Student: A tryptophan on one of the target's helices stands out at this site. The target is a nucleoside 2-deoxyribosyltransferase from Candidatus Dojkabacteria, possibly just one domain, and the binder is a nanobody, numbered sequentially rather than by an antibody scheme.

Target: MKIYFAHSTAFDYQEEYYNPIHSASWSKDFELVFPHEHNAGLYDSQGEMRSFDLVVAEVSYPSTGLGIELGWANSIGIPILCIYKKRH

Starting nanobody: QVQLQESGGGLVQPGGSLRLSCAASGDGFEDLSMGWYRQAPGHQRELVAVKFGDVLSFYTESVKGRFTISRDNARKMVYLQMNSLKPEDTAVYYCNAIRFAYPNTPLKIYEYWGQGTQVTVSS

In silico complex, binder last:
């Protein structure tokens, strides 16, 4: 199972998003795709979107780029699970 | 804190069916992604099926078309319907739950496990 972790760049996504996911024992059962760990800054999510079984999207920090990626996933029927910061 | 309790295991003949149930207690059931793992004697625990919220059901290849995971949010239950059972499906089946949470930064991933229910497929 291949999971794409979508997010904006408007926060410390390495510390706040990537690192906790990598540390969880749950994540060892899946193939994890992080757009900013595998490339020298550019990842072709549009070209690879059909290969993902699930998109997990951190949506606390909206951006045009994130909106476009979620639009692609939705248009081809890739399921999206949104997570976000909750108020106290 | 979430607690998980499995039920519905038992002895069944090859080709038979069982339905496993997992009762969740505690707050925030709607935010859980829930699944089933199994462990046969002398083997590592393996993923069987997972329900990511209400958006995706995923199955390991050996159970596709035979097993169905489902969820009842009102009763805080997840189910595994197991059809066309084979001797190789014999294992202890564990309910699992995952929560992606932001109580503070960074993200936290909480994992919860049940104690397991035995499924035995034998003639």
């Amino acid at each position: 199972m291949k999971i794409y972790f979508a997010h904006s760049t408007a926060f410390d996504y390495q510390e706040e998003y990537y690192n906790p996911i990598h540390s969880a024992s749950w994540s060892k059962d899946f193939e994890l795709v992080f757009p900013h760990e595998h490339n020298a800054g550019l990842y072709d999510s549009q070209g690879e979107m059909r290969s993902f079984d699930l998109v997990v999207a951190e949506v606390s920090y909206p951006s045009t780029g994130l909106g476009i990626e979620l639009g692609w996933a939705n248009s081809i029927g890739i399921p999206i699970l949104c997570i976000y910061k909750k108020r106290h | 804190q979430v607690q998980l309790q499995e039920s519905g295991g038992g002895l069944v003949q090859p080709g038979g069916s069982l339905r496993l149930s997992c009762a969740a207690s505690g707050d925030g059931f709607e935010d859980l992604s829930m699944g089933w793992y199994r462990q046969a004697p002398g083997h590592q625990r393996e993923l069987v099926a997972v329900k990511f919220g209400d958006v995706l059901s995923f199955y390991t290849e050996s159970v596709k078309g035979r097993f169905t995971i489902s969820r009842d949010n009102a009763r805080k239950m997840v189910y595994l319907q197991m059809n066309s059972l084979k001797p190789e499906d014999t294992a202890v089946y564990y309910c699992n739950a995952i929560r992606f949470a932001y109580p503070n930064t960074p993200l936290k991933i909480y994992e919860y496990w049940g104690q397991g229910t035995q499924v035995t497929v034998s003639s």

How are edits to the nanobody judged?

Tutor: Each is compared with the working design, the best so far. All structures and outcomes here are computed, with nothing measured in a laboratory.

Student: The first step is Pro103Leu, in CDR3. The proline only grazes the target's His88.

Tutor: It ranks about the same and is not kept. Leucine merely brushes the target's Lys86, so this position seems peripheral.

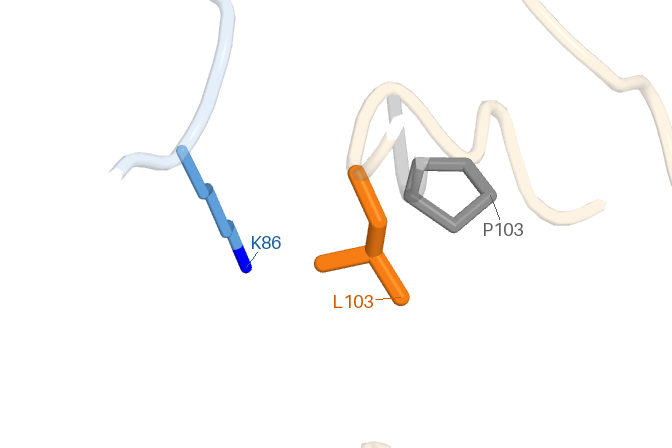
Pro103Leu near the target's Lys86, with the old side chain gray, the new one orange and target residues blue. Throughout, dashed lines are the polar contacts of just the one model drawn; only those that persist from model to model count as bonds in the text.

Student: What about Phe58Tyr, in CDR2, where the ring rests on the target's Met1?

Tutor: That ranks better and becomes the working design. Tyrosine still lies against Met1, while the binder's Leu107 loses the target's Ile83. The added hydroxyl has no evident partner yet, so the contacts leave the gain unexplained.

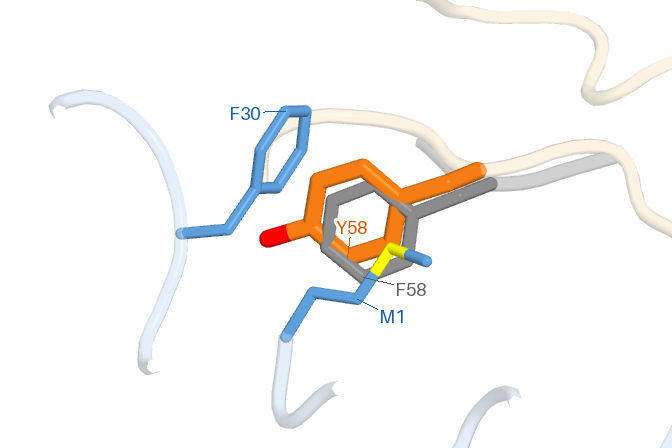
Phe58Tyr with the target's Met1 and Phe30.

Student: Glu111 in CDR3 lies against the target's Ser25 and that tryptophan, Trp26, hydrogen bonding to both backbones and the serine side chain. How does Glu111Met fare?

Tutor: Worse, so glutamate stays. Methionine touches both residues but makes none of the hydrogen bonds, which probably matter more here than bulk.

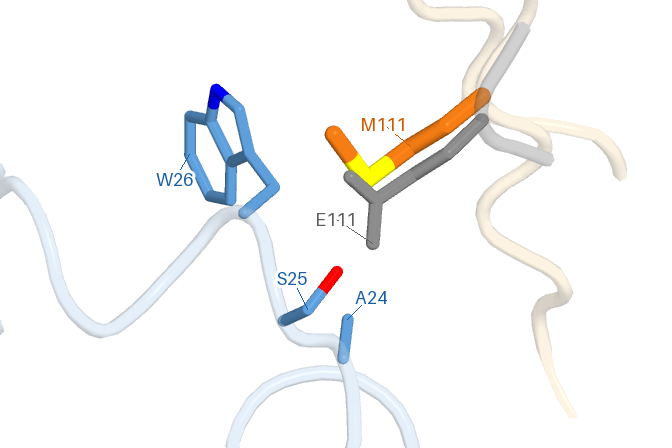
Glu111Met with the target's Ala24, Ser25 and Trp26.

Student: Next is Phe52Ser, in CDR2. The phenylalanine sits among the target's Met1, Trp26, Phe30 and Leu54.

Tutor: The design ranks worse, and the edit is dropped. Serine makes no lasting contact with the target, and is presumably too small and polar for this hydrophobic patch.

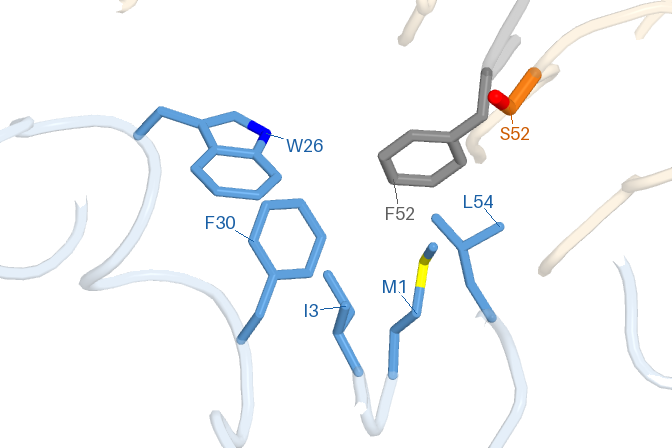
Phe52Ser with the target's Met1, Trp26, Phe30 and Leu54.

Student: And Pro106Val? This CDR3 proline only skims the target's Glu15 and Glu16.

Tutor: It ranks better and is carried forward. Valine settles against Glu16 as the binder's Thr105 leaves it and gains a backbone hydrogen bond to the target's Lys85. The binder's Leu107 also recovers Ile83. Removing proline's constraint may let the loop seat itself more closely.

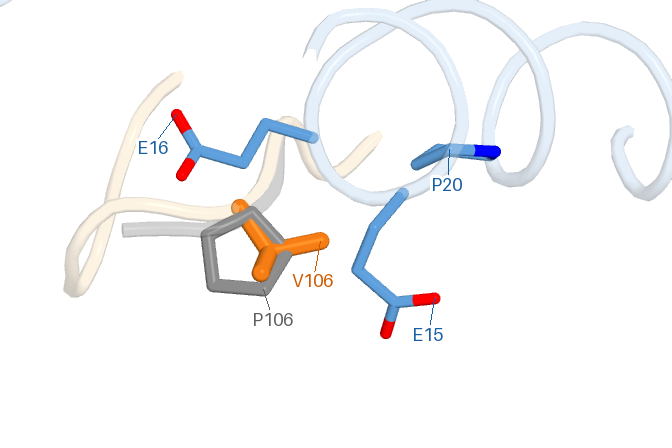
Pro106Val with the target's Glu15, Glu16 and Pro20.

Student: Leu107, next door, nestles among the target's Tyr17, Pro20, Ile21 and Ile83, with a backbone-to-backbone hydrogen bond to Glu16. What does Leu107Gln do?

Tutor: It ranks far worse, so leucine remains. Glutamine only grazes Glu16 and Pro20, the hydrogen bond disappears, and contacts shift as far away as CDR2. A polar amide likely cannot replace a hydrophobic anchor in this pocket.

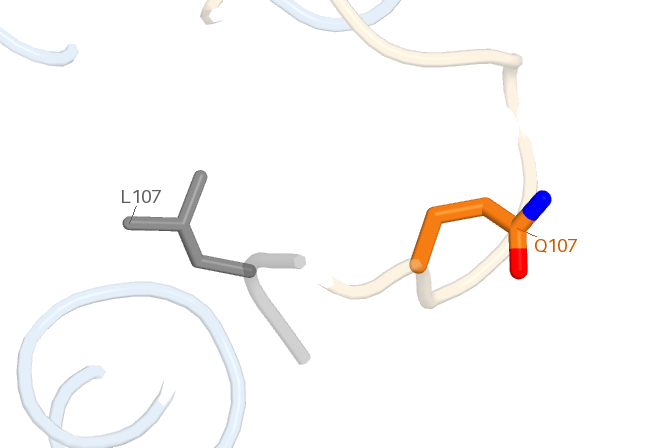
Leu107Gln, with the old binder laid onto the new pose and no target residue close enough to draw.

Student: How about Thr105Ser, at the CDR3 residue with the backbone hydrogen bond to the target's Lys85?

Tutor: The ranking holds about level, and threonine stays. Serine keeps that bond, suggesting that threonine's extra methyl adds little.

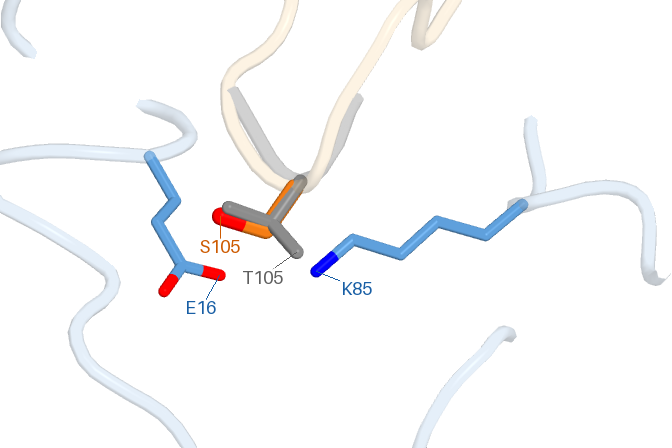
Thr105Ser with the target's Glu16 and Lys85.

Student: Ile98 in CDR3 leans on the target's Trp26. What happens with Ile98Leu?

Tutor: This one ranks worse and is set aside. Leucine still touches Trp26, so the contacts don't explain it. Isoleucine's branching near the backbone may suit the local shape.

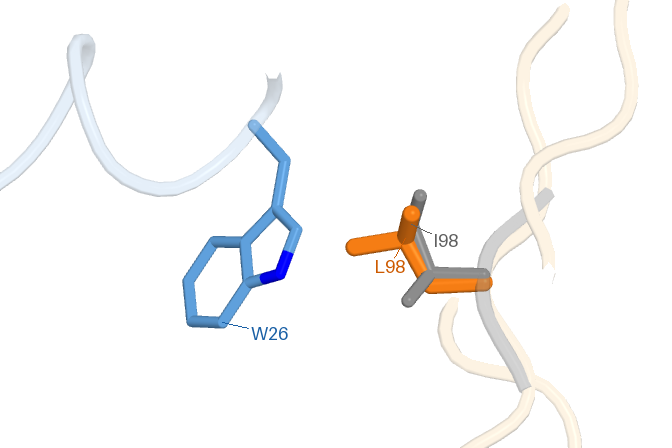
Ile98Leu with the target's Trp26.

Student: Now Phe52Tyr. In the current working design, the phenylalanine contacts the target's Met1, Phe30 and Leu54.

Tutor: It ranks better, and the working design takes it on. Tyrosine keeps Met1 and Leu54, gives up Phe30, and both touches and hydrogen bonds to Trp26. The binder's Tyr58 also gains a hydrogen bond to the Met1 backbone and contact with the target's Asp53. The likely advantage is a ring that fills the patch while offering a polar partner.

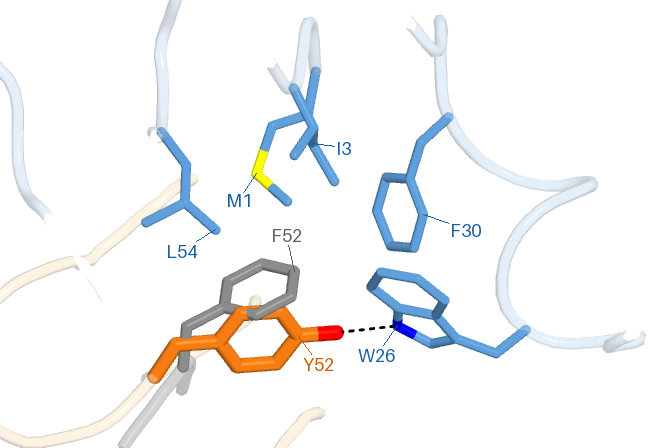
Phe52Tyr with the target's Met1, Trp26, Phe30 and Leu54.

Student: Gly28 in CDR1 has no regular contact with the target. What comes of Gly28Ile?

Tutor: No real change, and glycine stays. Isoleucine finds no partner either, so the added bulk apparently lies outside the interface.

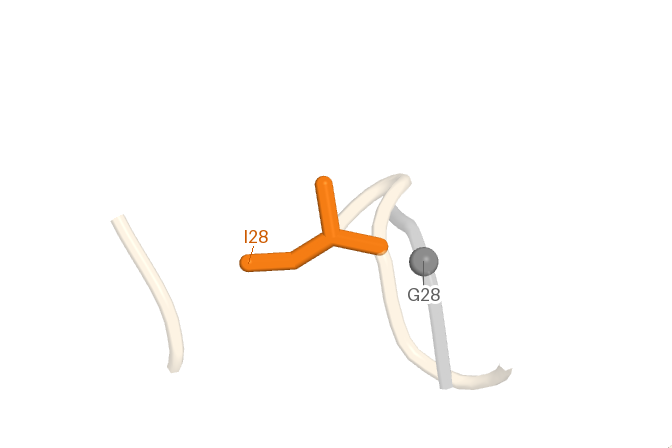
Gly28Ile, with no target residue near enough to draw.

Student: Then Tyr102Asp, in CDR3. The tyrosine hydrogen bonds to the target's Glu58 and lies against it, Tyr84 and Lys85.

Tutor: That ranks far worse and is discarded. Aspartate retains only the Lys85 contact and puts a negative charge near Glu58. Repulsion and the missing ring probably both contribute, though this edit cannot separate them.

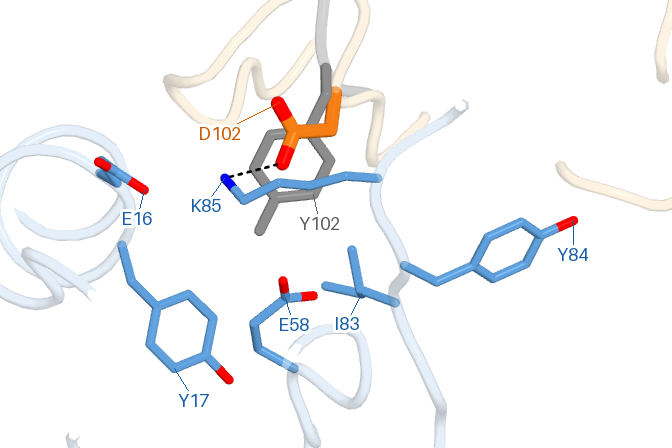
Tyr102Asp with the target's Glu58, Tyr84 and Lys85.

Student: What of Ile98Ala, at the isoleucine resting on the target's Trp26?

Tutor: Alanine ranks worse, so isoleucine stays. Contact with Trp26 survives, but the binder loses hydrogen bonds from Tyr52 to Trp26 and from framework Tyr37 to the target's Asp29. Taken with the leucine result, this suggests that isoleucine's particular shape matters.

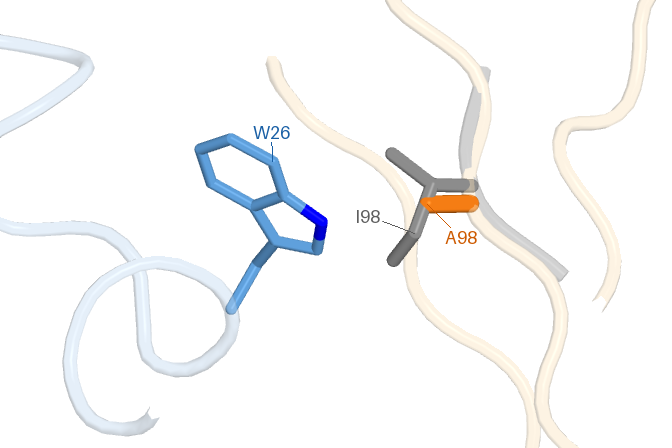
Ile98Ala with the target's Trp26.

Student: The binder's Tyr58 now touches the target's Met1 and Asp53 and hydrogen bonds to the Met1 backbone. How does Tyr58Val compare?

Tutor: It ranks far worse and is not adopted. Valine keeps only contact with Met1, and the binder's Tyr52 loses its hold on Trp26. The long aromatic side chain seems to support this whole part of CDR2.

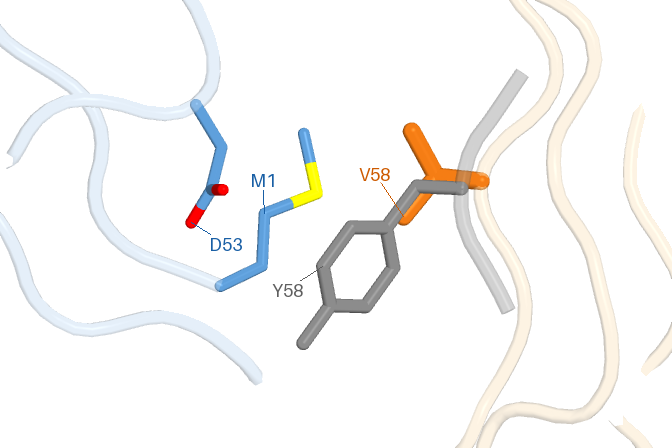
Tyr58Val with the target's Met1 and Asp53.

Student: And Ser33His, in CDR1? The serine scarcely reaches the target's Leu81.

Tutor: The ranking is better, and histidine joins the working design. It lies against Leu81, as the binder's Val55 now does, although the binder's Phe100 loses Leu81 and its Tyr52 loses Leu54. The larger side chain plausibly fills space that serine leaves open.

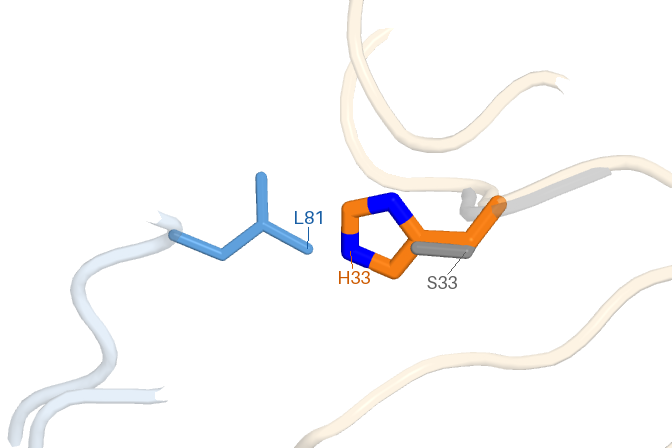
Ser33His with the target's Leu81.

Student: Leu56 in CDR2 contacts the target's Met1, Leu54 and Pro79. What follows from Leu56Ala?

Tutor: A worse ranking, so leucine is retained. Alanine reaches only Pro79, and the binder's Val55 loses Pro79 and Leu81. Leucine's length is probably needed to span these nonpolar residues.

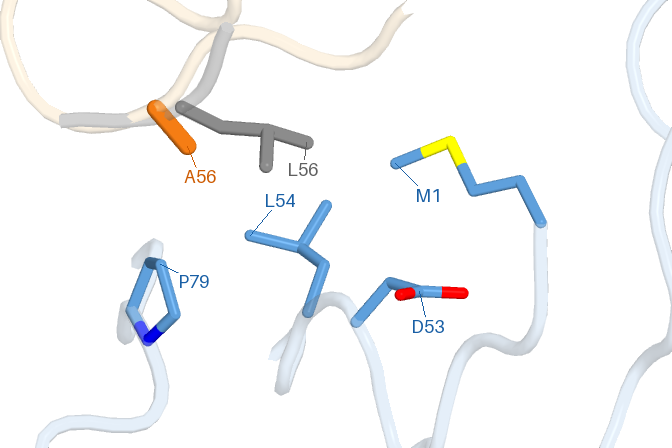
Leu56Ala with the target's Met1, Leu54 and Pro79.

Student: Next comes Tyr52His. The tyrosine now touches the target's Met1, Trp26 and Leu81, with its hydrogen bond to Trp26.

Tutor: Histidine ranks worse, and tyrosine stays. The smaller, more polar ring contacts only Leu54 and loses the hydrogen bond. Across the variants here, a large, mostly nonpolar ring appears to fit best.

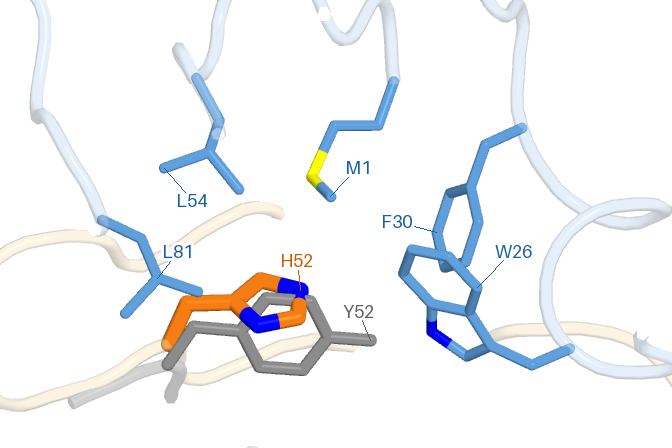
Tyr52His with the target's Met1, Trp26, Leu54 and Leu81.

Student: What about Asp31Glu, in CDR1? The aspartate forms a salt bridge with the target's Lys86 in the starting design, but has no stable contact now.

Tutor: It ranks much the same and is left out. The longer glutamate does not restore the bridge, so this position likely contributes little.

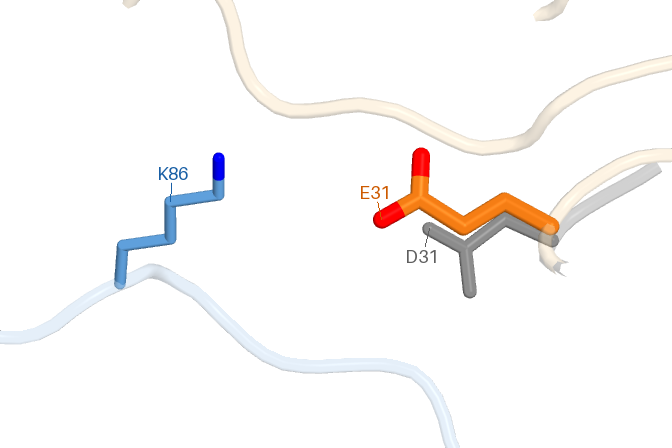
Asp31Glu with the target's Lys86.

Student: And Tyr102Phe, at the tyrosine that hydrogen bonds to the target's Glu58 and also touches Tyr84 and Lys85?

Tutor: The two rank about equally, and tyrosine remains. Phenylalanine loses the hydrogen bond but keeps those contacts and adds the target's Ile83. Alongside the aspartate result, this suggests that the ring matters and the hydroxyl is dispensable.

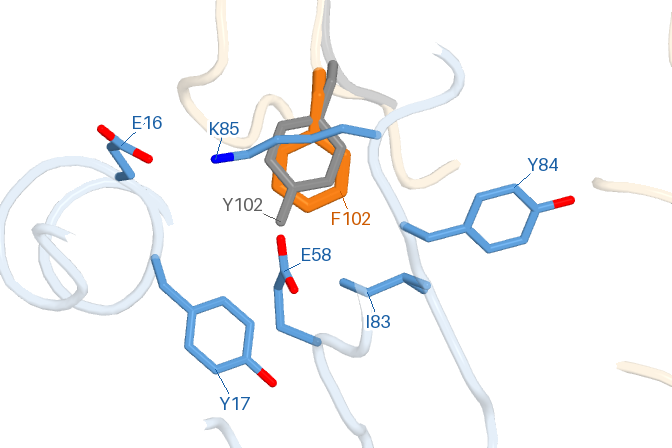
Tyr102Phe with the target's Glu58, Ile83, Tyr84 and Lys85.

Student: Which design is best overall?

Tutor: The one carrying Ser33His/Phe52Tyr/Phe58Tyr/Pro106Val. It ranks far better than the start and its interface is confidently predicted, though whether it really binds is unknown.

Final nanobody: QVQLQESGGGLVQPGGSLRLSCAASGDGFEDLHMGWYRQAPGHQRELVAVKYGDVLSYYTESVKGRFTISRDNARKMVYLQMNSLKPEDTAVYYCNAIRFAYPNTVLKIYEYWGQGTQVTVSS

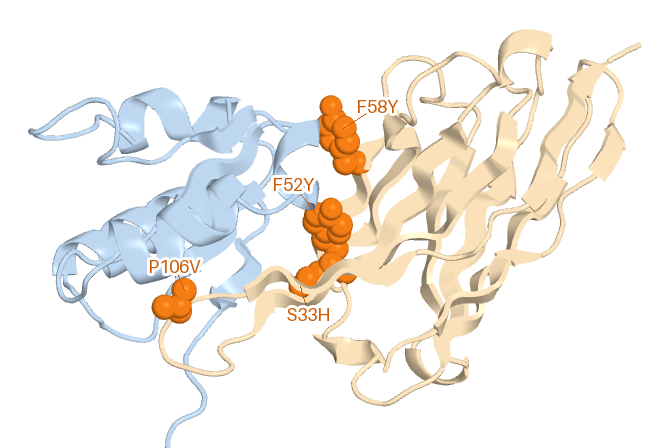
The final complex, with the target pale blue, the binder pale orange and side chains that differ from the start as orange spheres.

Student: So what does this target want from a binder?

Tutor: The predictions favor filling its nonpolar patches with well-fitted side chains. In CDR2, that means tyrosines at 52 and 58, hydrogen bonding to the target's Trp26 and Met1 backbone, and leucine at 56 reaching the target's Leu54 and Pro79. In CDR1, histidine at 33 covers the target's Leu81.

In CDR3, they favor hydrophobic leucine at 107 in the pocket around the target's Tyr17 and Ile21, and an aromatic ring at 102 beside its Glu58 and Tyr84. They also prefer valine over proline at 106, isoleucine at 98 against the target's Trp26, and glutamate at 111 to hydrogen bond with its Ser25 and Trp26. The edits tried at binder positions 28, 31, 103 and 105 make little difference.

The changes to avoid, by these predictions, are shrinking the binder's side chains at 52, 56, 58 or 98, even reshaping 98 to leucine, making 107 polar, stripping the hydrogen bonds from 111, and replacing the ring at 102 with a negative charge beside the target's Glu58.